An arginine in a loop of the target sits in the thick of this site, with one binder helix reaching its backbone and the other meeting its charged side chain. The target is the small subunit of nitrite reductase (NADH) from Gammaproteobacteria, and its partner is a 63-residue minibinder. All structures and binding outcomes here are computed, and none comes from an experiment.

Target sequence: MRGANLAVAIEFEESTEWMDVCALDDLVPWYGGCALVQGRQVAIFYLNEDGLYAIDNYDPIGKANVLHRGIVGDINGELVVASPLYKQHFSLITGQCLEKKEAHVETYAVRVVAGRVHIGVRVPD

Starting binder: GVNYKNSEAPEGMSEADRERWVELFHIKAESDDIDEVISAIRQFDALLRKSGNPVLSPFDDFQ

In silico complex, binder last:
């Protein structure tokens, strides 16, 4: 059991390409920023002690690249961003739209290395 | 309900600009007039730049 879980975790990490996208100081806490990562707009949220999160910037309901300008909050402790257009909430953890089960945005792994924000993108085959 | 966390202005703003920030936040959060929301978003960026805060947005919204 434990060995199988470890092998899956190792394989997942090896298929991730990490991109250096900005300095942490380029992000205003609790307000979003946007970076271009492999041709896609990625919204980045630095929430101080609550963490660092990255999602697609494209609002699939409002059909515009605006999520980095969204309203950050929580619903029963789950961190969300509301699109500024039609106010639907996307989980910063899962990307799931809370109001429309068929809508979601991709999430990206995020880390800070030597004061720089890195975004992880899964490498397709 | 949602517990919003980014309604307060960042550092470096005058009292007038902080009051404007809060007004713009309520427009962005509450208005269903998309043109008004877009205008408010652009004014947020202007306030950030005026106060020396970074604006990490390499492309215009809504393109």
């Amino acid at each position: 059991m434990r060995g199988a879980n470890l092998a899956v975790a190792i394989e997942f990490e090896e298929s991730t390409e990490w991109m250096d996208v900005c300095a942490l100081d380029d992000l205003v806490p609790w307000y979003g920023g946007c970076a271009l990562v492999q041709g896609r707009q990625v919204a980045i949220f630095y929430l101080n002690e609550d963490g660092l999160y990255a999602i697609d910037n494209y609002d699939p309901i409002g059909k515009a690249n605006v999520l980095h300008r969204g309203i950050v909050g929580d619903i029963n402790g789950e961190l969300v961003v509301a699109s500024p257009l039609y106010k639907q909430h996307f989980s910063l953890i899962t990307g799931q739209c809370l109001e429309k089960k068929e809508a979601h945005v991709e999430t990206y792994a995020v880390r800070v290395v030597a004061g720089r924000v890195h975004i992880g993108v899964r490498v397709p085959d | 309900g949602v517990n919003y966390k980014n309604s307060e202005a960042p550092e470096g703003m005058s009292e007038a600009d902080r009051e404007r920030w809060v007004e713009l936040f309520h427009i962005k959060a509450e208005s269903d007039d998309i043109d008004e929301v877009i205008s408010a978003i652009r004014q947020f960026d202007a306030l950030l730049r005026k106060s020396g805060n970074p604006v990490l947005s390499p492309f215009d919204d809504f393109q």

That arginine is target R69. Around it, the binder's helices cover target Y31, I71 and P84. The binder's N-terminal loop pairs with the target strand at V72 and D74, and its C-terminal loop pairs with another strand at C34. Each round places one mutation in the best design so far.

## Round 1: S7Q

For binding to the target, S7Q is predicted to be inconsequential. Neither serine nor glutamine makes a lasting contact from this position in the binder's N-terminal loop. Neighbouring binder N6 loses its hydrogen bond to the backbone of target W30 at no evident cost, and S7 stays.

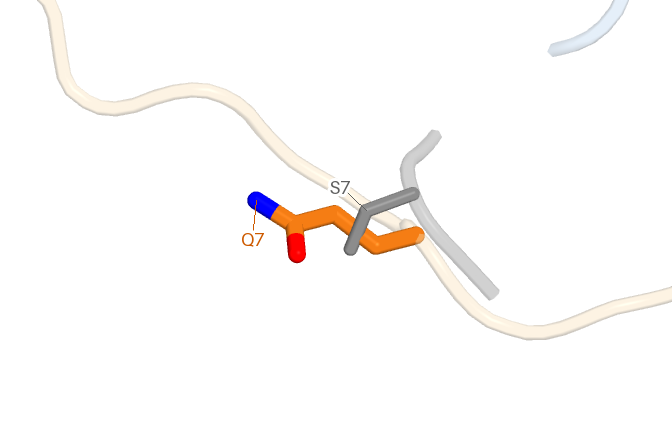
S7Q, with the old side chain gray and the new one orange; target residues, blue in close-ups, are too distant to appear here. Here and below, any dashes link polar atoms that lie close in one sampled model; the text follows the consensus of the predictions, so the two can differ.

## Round 2: G1Y

The G1Y variant is expected to bind less strongly. The binder's first residue only grazes target D74 and I75, whether it is glycine or tyrosine. The ring gains no packing, but the contacts do not explain why it does harm. G1 is kept.

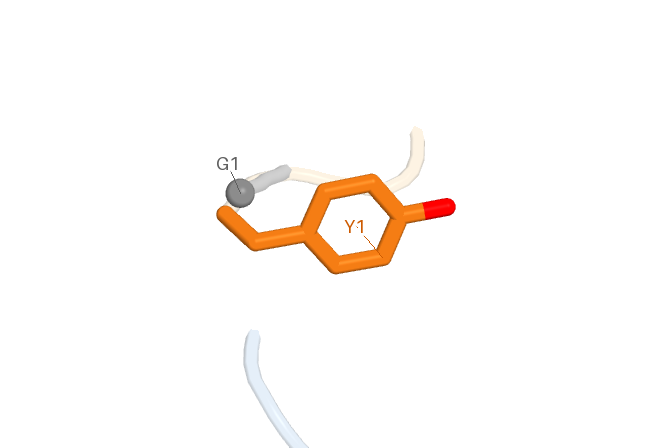
G1Y, with no target residue near enough to draw.

## Round 3: K5N

Next is K5N, and the predicted call is no real effect on binding. Asparagine gives up the lysine's salt bridges to target D50 and D74, but still lies against target W30 and keeps the main-chain hydrogen bond to V72. The charge pairs seem to be worth little, as is common when water competes for them. The binder retains K5.

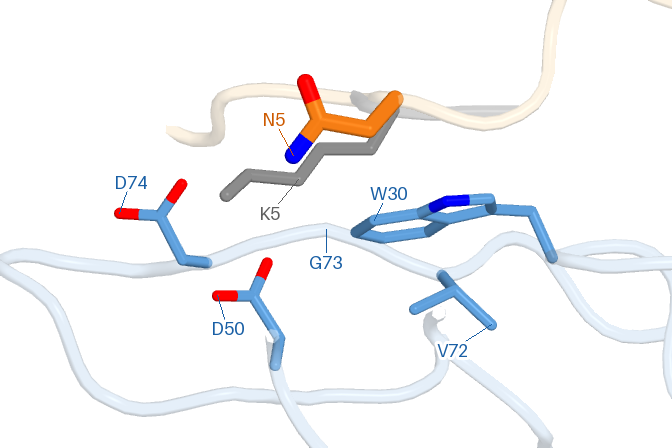
K5N with target W30, D50, V72, G73 and D74.

## Round 4: S31A

It seems that S31A, placed in the best design so far, is unfavorable to modelled binding. This residue, in the loop between the binder's helices, hydrogen-bonds to target K87 through its backbone, and alanine does the same. The hydroxyl may help shape the loop, though the interface offers no explanation. Serine stays.

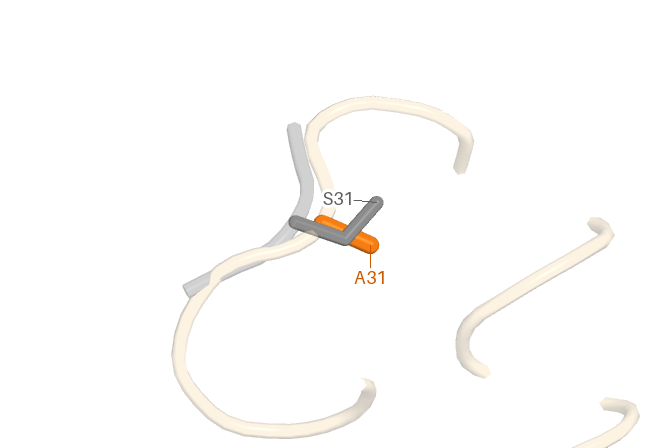
S31A, with no target residue within drawing range.

## Round 5: F44M

F44M goes down as enhancing predicted affinity. Phenylalanine on the binder's second helix has no settled contact with the target, whereas methionine rests against target Y31. Binder A29 also meets target I71, while binder K5 loses its salt bridge to target D74 and binder K28 leaves target P84. A flexible side chain may fit beside Y31 more comfortably than a rigid ring. F44M is carried forward.

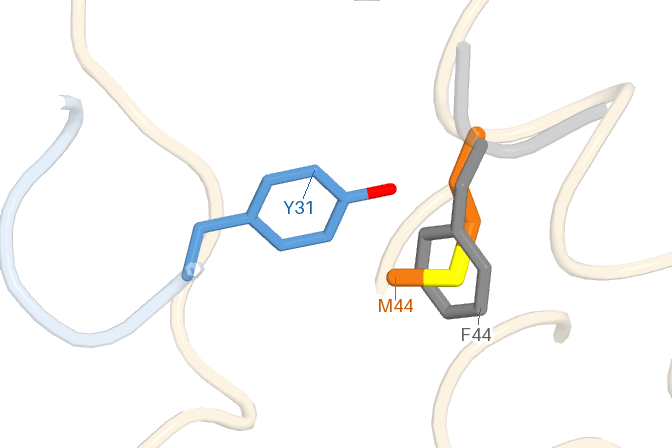
F44M beside target Y31.

## Round 6: Q63N

The short version for Q63N is that computed binding hardly moves. The binder's last residue only brushes target N65, and shortening it by a methylene leaves it without a stable partner. Binder L56 also slips off target L27. The terminal side chain appears to contribute little, and Q63 remains.

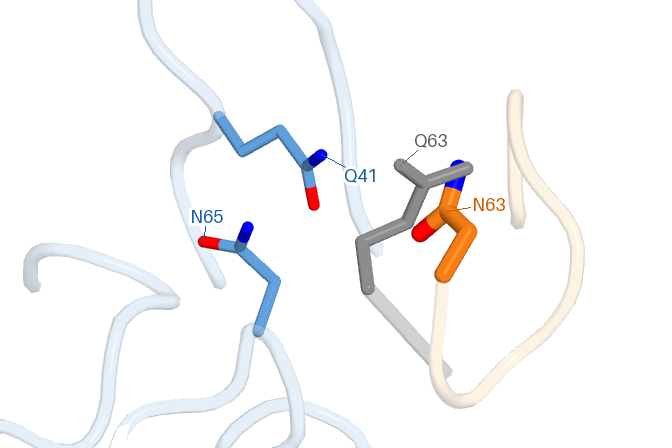
Q63N with target Q41 and N65.

## Round 7: V37I

For binding to the target, V37I makes little predicted difference. Both branched side chains sit against target P84 from the second helix, so the extra carbon seems tolerated but unrewarded. Binder K5 regains its salt bridge to target D74, and binder L56 loses touch with target L27. Valine is kept.

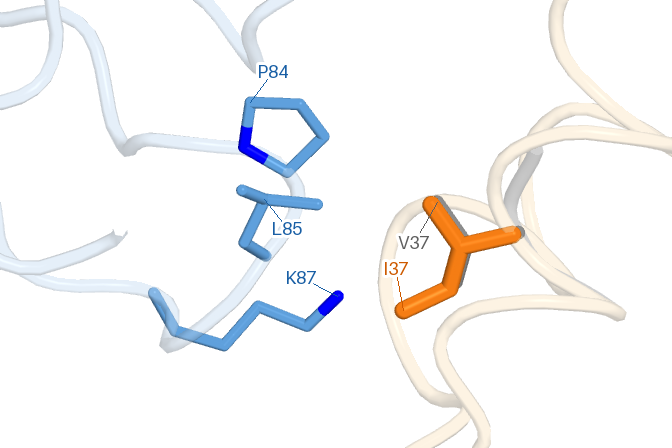
V37I with target P84, L85 and K87.

## Round 8: K5W

The K5W variant is expected to bind about as strongly as the best design so far. Tryptophan preserves the contact with target W30 and the backbone bond to V72, spreads over target D50, G73 and L79, and hydrogen-bonds to D74. Since lysine, asparagine and tryptophan fare alike, the interactions they share probably matter more than any extras. K5 stays.

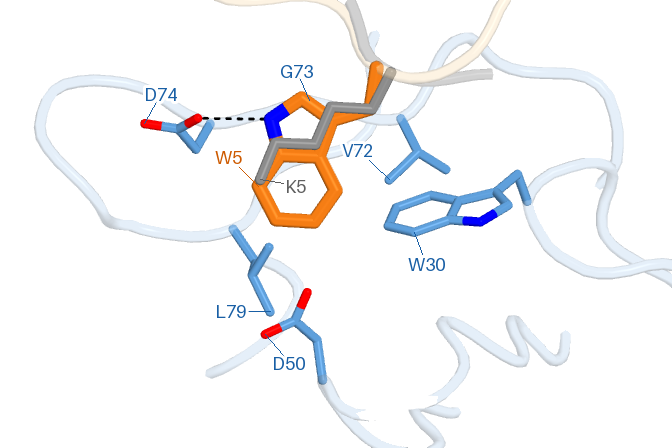
K5W with target W30, D50, V72, G73, D74 and L79.

## Round 9: S7P

Turning to S7P, the predicted call is enhanced binding. Serine has no regular partner, but proline settles against target W30 and Y31, while binder N6 stops packing against W30. Proline rings sit well on aromatic faces and also restrict a loop's backbone. Either property could explain a gain that glutamine does not deliver. S7P joins F44M in the best design so far.

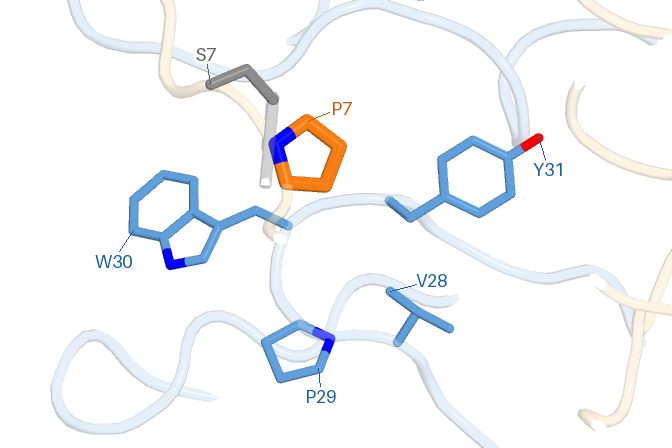
S7P with target V28, P29, W30 and Y31, the old binder laid onto the new pose.

## Round 10: I34P

Placed in the best design so far, I34P seems inconsequential for modelled binding. Isoleucine at the start of the second helix touches target L85 and Y86. Proline holds only Y86, and binder I38 picks up L85. That compensation, along with the usual tolerance for proline in a helix's first turn, may account for the result. I34 is retained.

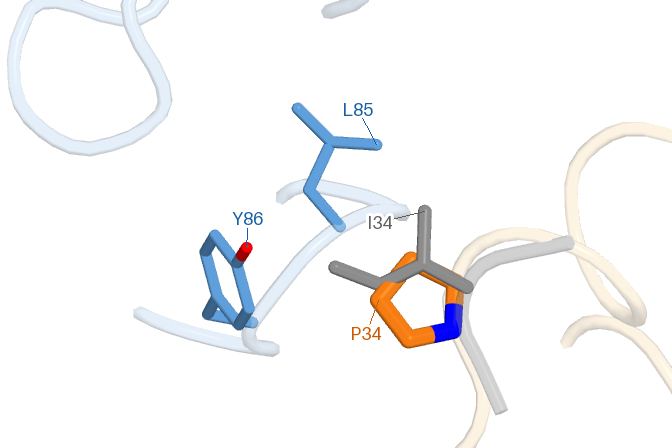
I34P with target L85 and Y86.

## Round 11: P10F

P10F registers as reducing predicted affinity. Proline in the binder's N-terminal loop leans on target V28, while phenylalanine finds no consistent contact. Binder L56 also comes away from target D26 and L27. The compact proline plausibly holds the loop in a way that a larger hydrophobic group cannot, and it stays.

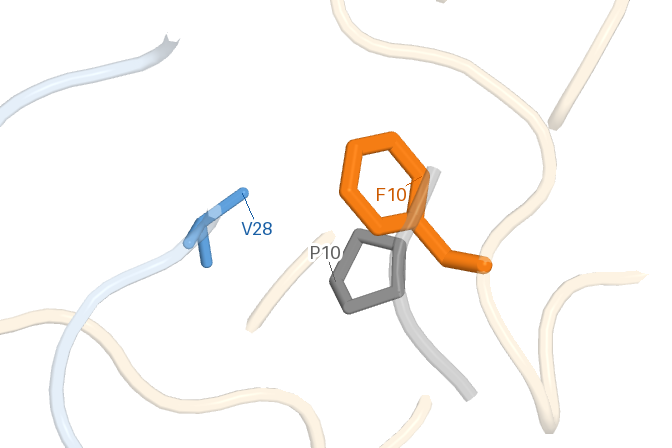
P10F near target V28.

## Round 12: D45W

The short version for D45W is much worse predicted binding. Aspartate on the second helix forms a salt bridge with target R69 and a hydrogen bond with target Y31. Tryptophan merely lies against R69, and binder M44 and L48 both lose Y31. New contacts to that tyrosine from binder P10 and W21 do not make up the difference. Lost charge pairing and added bulk probably both count, and D45 is kept.

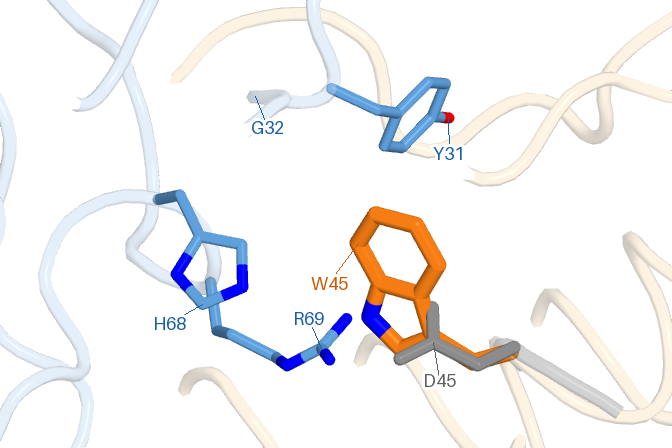
D45W with target Y31, G32, H68 and R69.

## Round 13: V55K

For binding to the target, V55K is predicted to be harmful. With valine, this part of the binder's C-terminal loop hydrogen-bonds through its backbone to target R69. Lysine loses that bond and only skims target D26, which binder L56 no longer contacts. The side chain may therefore help position the main chain. Valine stays.

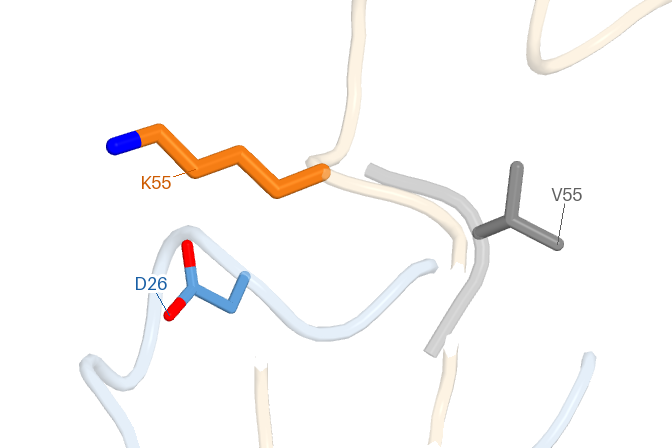
V55K near target D26, the old binder laid onto the new pose.

## Round 14: I34K

The I34K variant is expected to bind about as well as its parent. Lysine covers target L85 and Y86 as isoleucine does, presumably using the aliphatic part of its side chain. Taken with the proline result, this suggests a permissive position. The mutation is not carried forward.

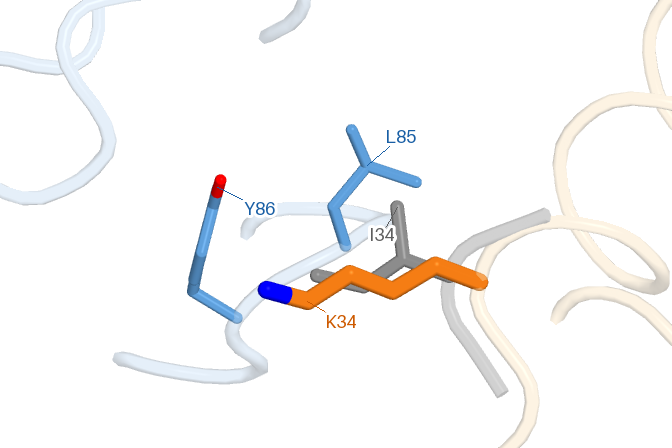
I34K with target L85 and Y86.

## Round 15: L56Y

With L56Y, the predicted call is reduced binding. The main-chain pairing between this loop residue and target C34 survives, but the side chain shifts from target D26 and L27 to C22 and D26. Binder F62 also gains target L85. Leucine may simply fit this surface better, since losing the L27 contact carries no clear penalty in earlier rounds. L56 remains.

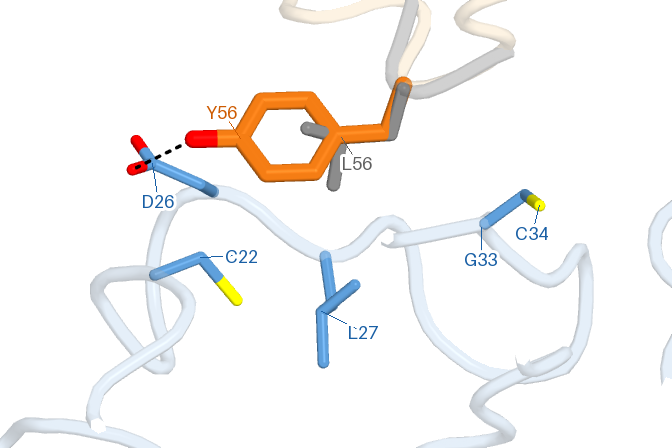
L56Y with target C22, D26, L27, G33 and C34.

## Round 16: D45A

It seems that D45A is unfavorable to modelled binding. Alanine loses both the salt bridge to target R69 and the hydrogen bond to target Y31, and binder M44 leaves Y31 too. Binder D61 makes new contacts with target H68 and R69 without rescuing the design. With both a small and a large replacement doing harm, the carboxylate itself looks important. D45 stays.

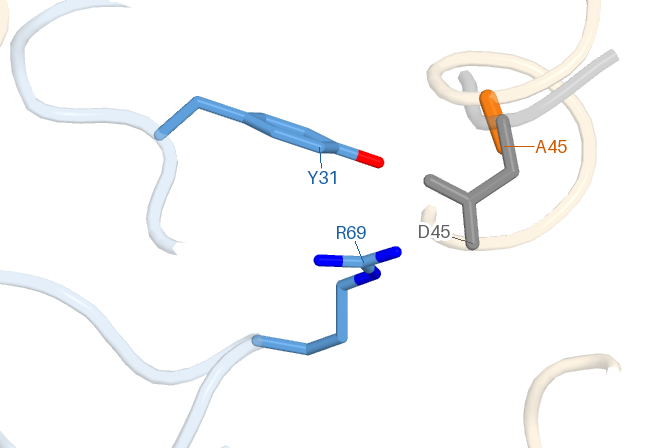
D45A with target Y31 and R69.

## Round 17: M44F

M44F goes down as sharply reducing predicted affinity. It restores the starting residue, now in a binder carrying P7. This time phenylalanine does reach target Y31, so touching the tyrosine cannot be methionine's whole advantage. Binder L56 loses target D26 and binder P58 gains target L36, modest changes that leave the size of the drop unexplained. Methionine is kept.

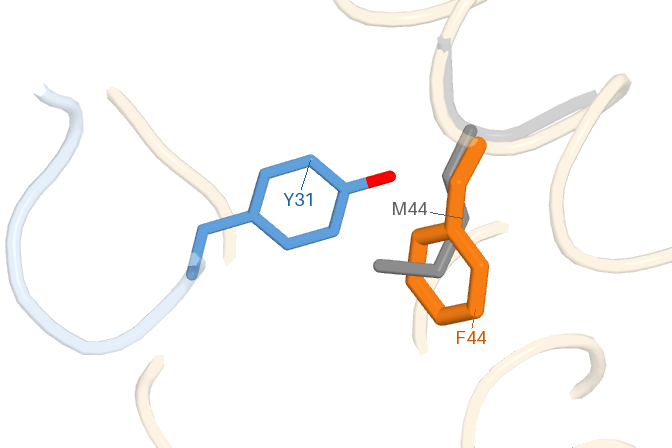
M44F beside target Y31.

## Round 18: A29R

The short version for A29R is better predicted binding. Alanine and arginine both contact target I71 from the binder's first helix, and elsewhere binder D61 comes to rest on target N65. The longer side chain could cover I71 more fully, but no new salt bridge appears and the cause is uncertain. A29R is carried forward.

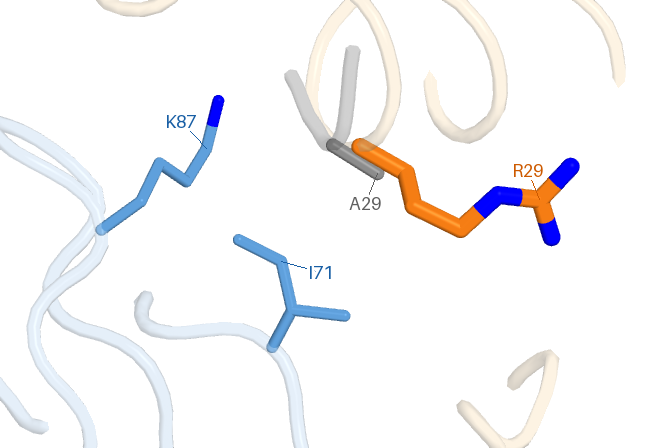
A29R with target I71 and K87.

## Round 19: V55D

For binding to the target, V55D is predicted to be very harmful. Valine's backbone hydrogen-bonds to target R69, but the aspartate variant cannot be placed reliably on the target, so its contacts are unknown. Since lysine also does harm, the position may need a nonpolar side chain more than either charge. V55 stays.

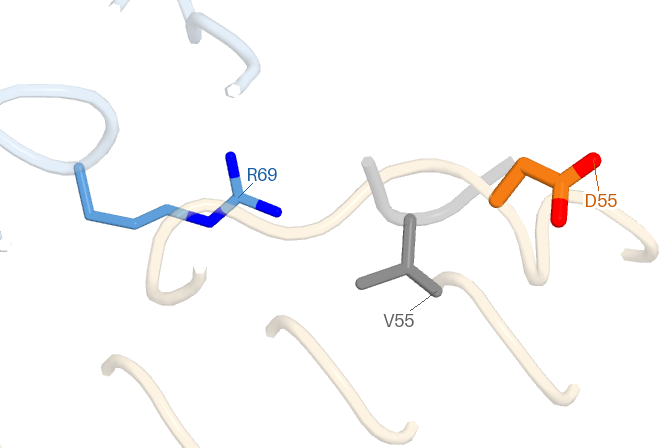
V55D with target R69, the variant laid onto the earlier design's pose.

## The resulting design

The best design overall is S7P+A29R+F44M. Its predicted binding is far better than that of the starting binder, and its interface is modelled with confidence.

Final binder: GVNYKNPEAPEGMSEADRERWVELFHIKRESDDIDEVISAIRQMDALLRKSGNPVLSPFDDFQ

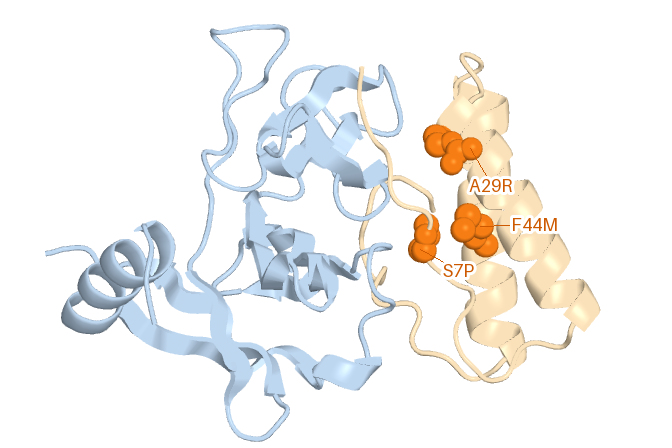
The whole final complex, with the target pale blue, the binder pale orange and the side chains that differ from the start as orange spheres.

## What this target wants

The predictions favor a binder organized around target R69 and Y31. Aspartate at binder position 45 engages both, and methionine is preferred to phenylalanine at 44. Proline at binder position 7 suits the target's aromatic W30 and Y31, and arginine improves on alanine at binder position 29, over target I71.

On either side, the binder's loops attach through main-chain hydrogen bonds to target V72, D74, C34 and R69. Within those loops, the predictions favor modestly sized nonpolar side chains: proline at 10, valine at 55 and leucine at 56. Binder G1 and S31 are also preferred to the replacements tried, for reasons the contacts do not reveal. Binder positions 5, 34, 37 and 63 tolerate the mutations tested without benefiting, even when contacts are added.

For predicted affinity, the changes to avoid in the binder are removing the carboxylate at 45, placing either charge at 55, and putting aromatic bulk at 1, 10, 44, 45 or 56.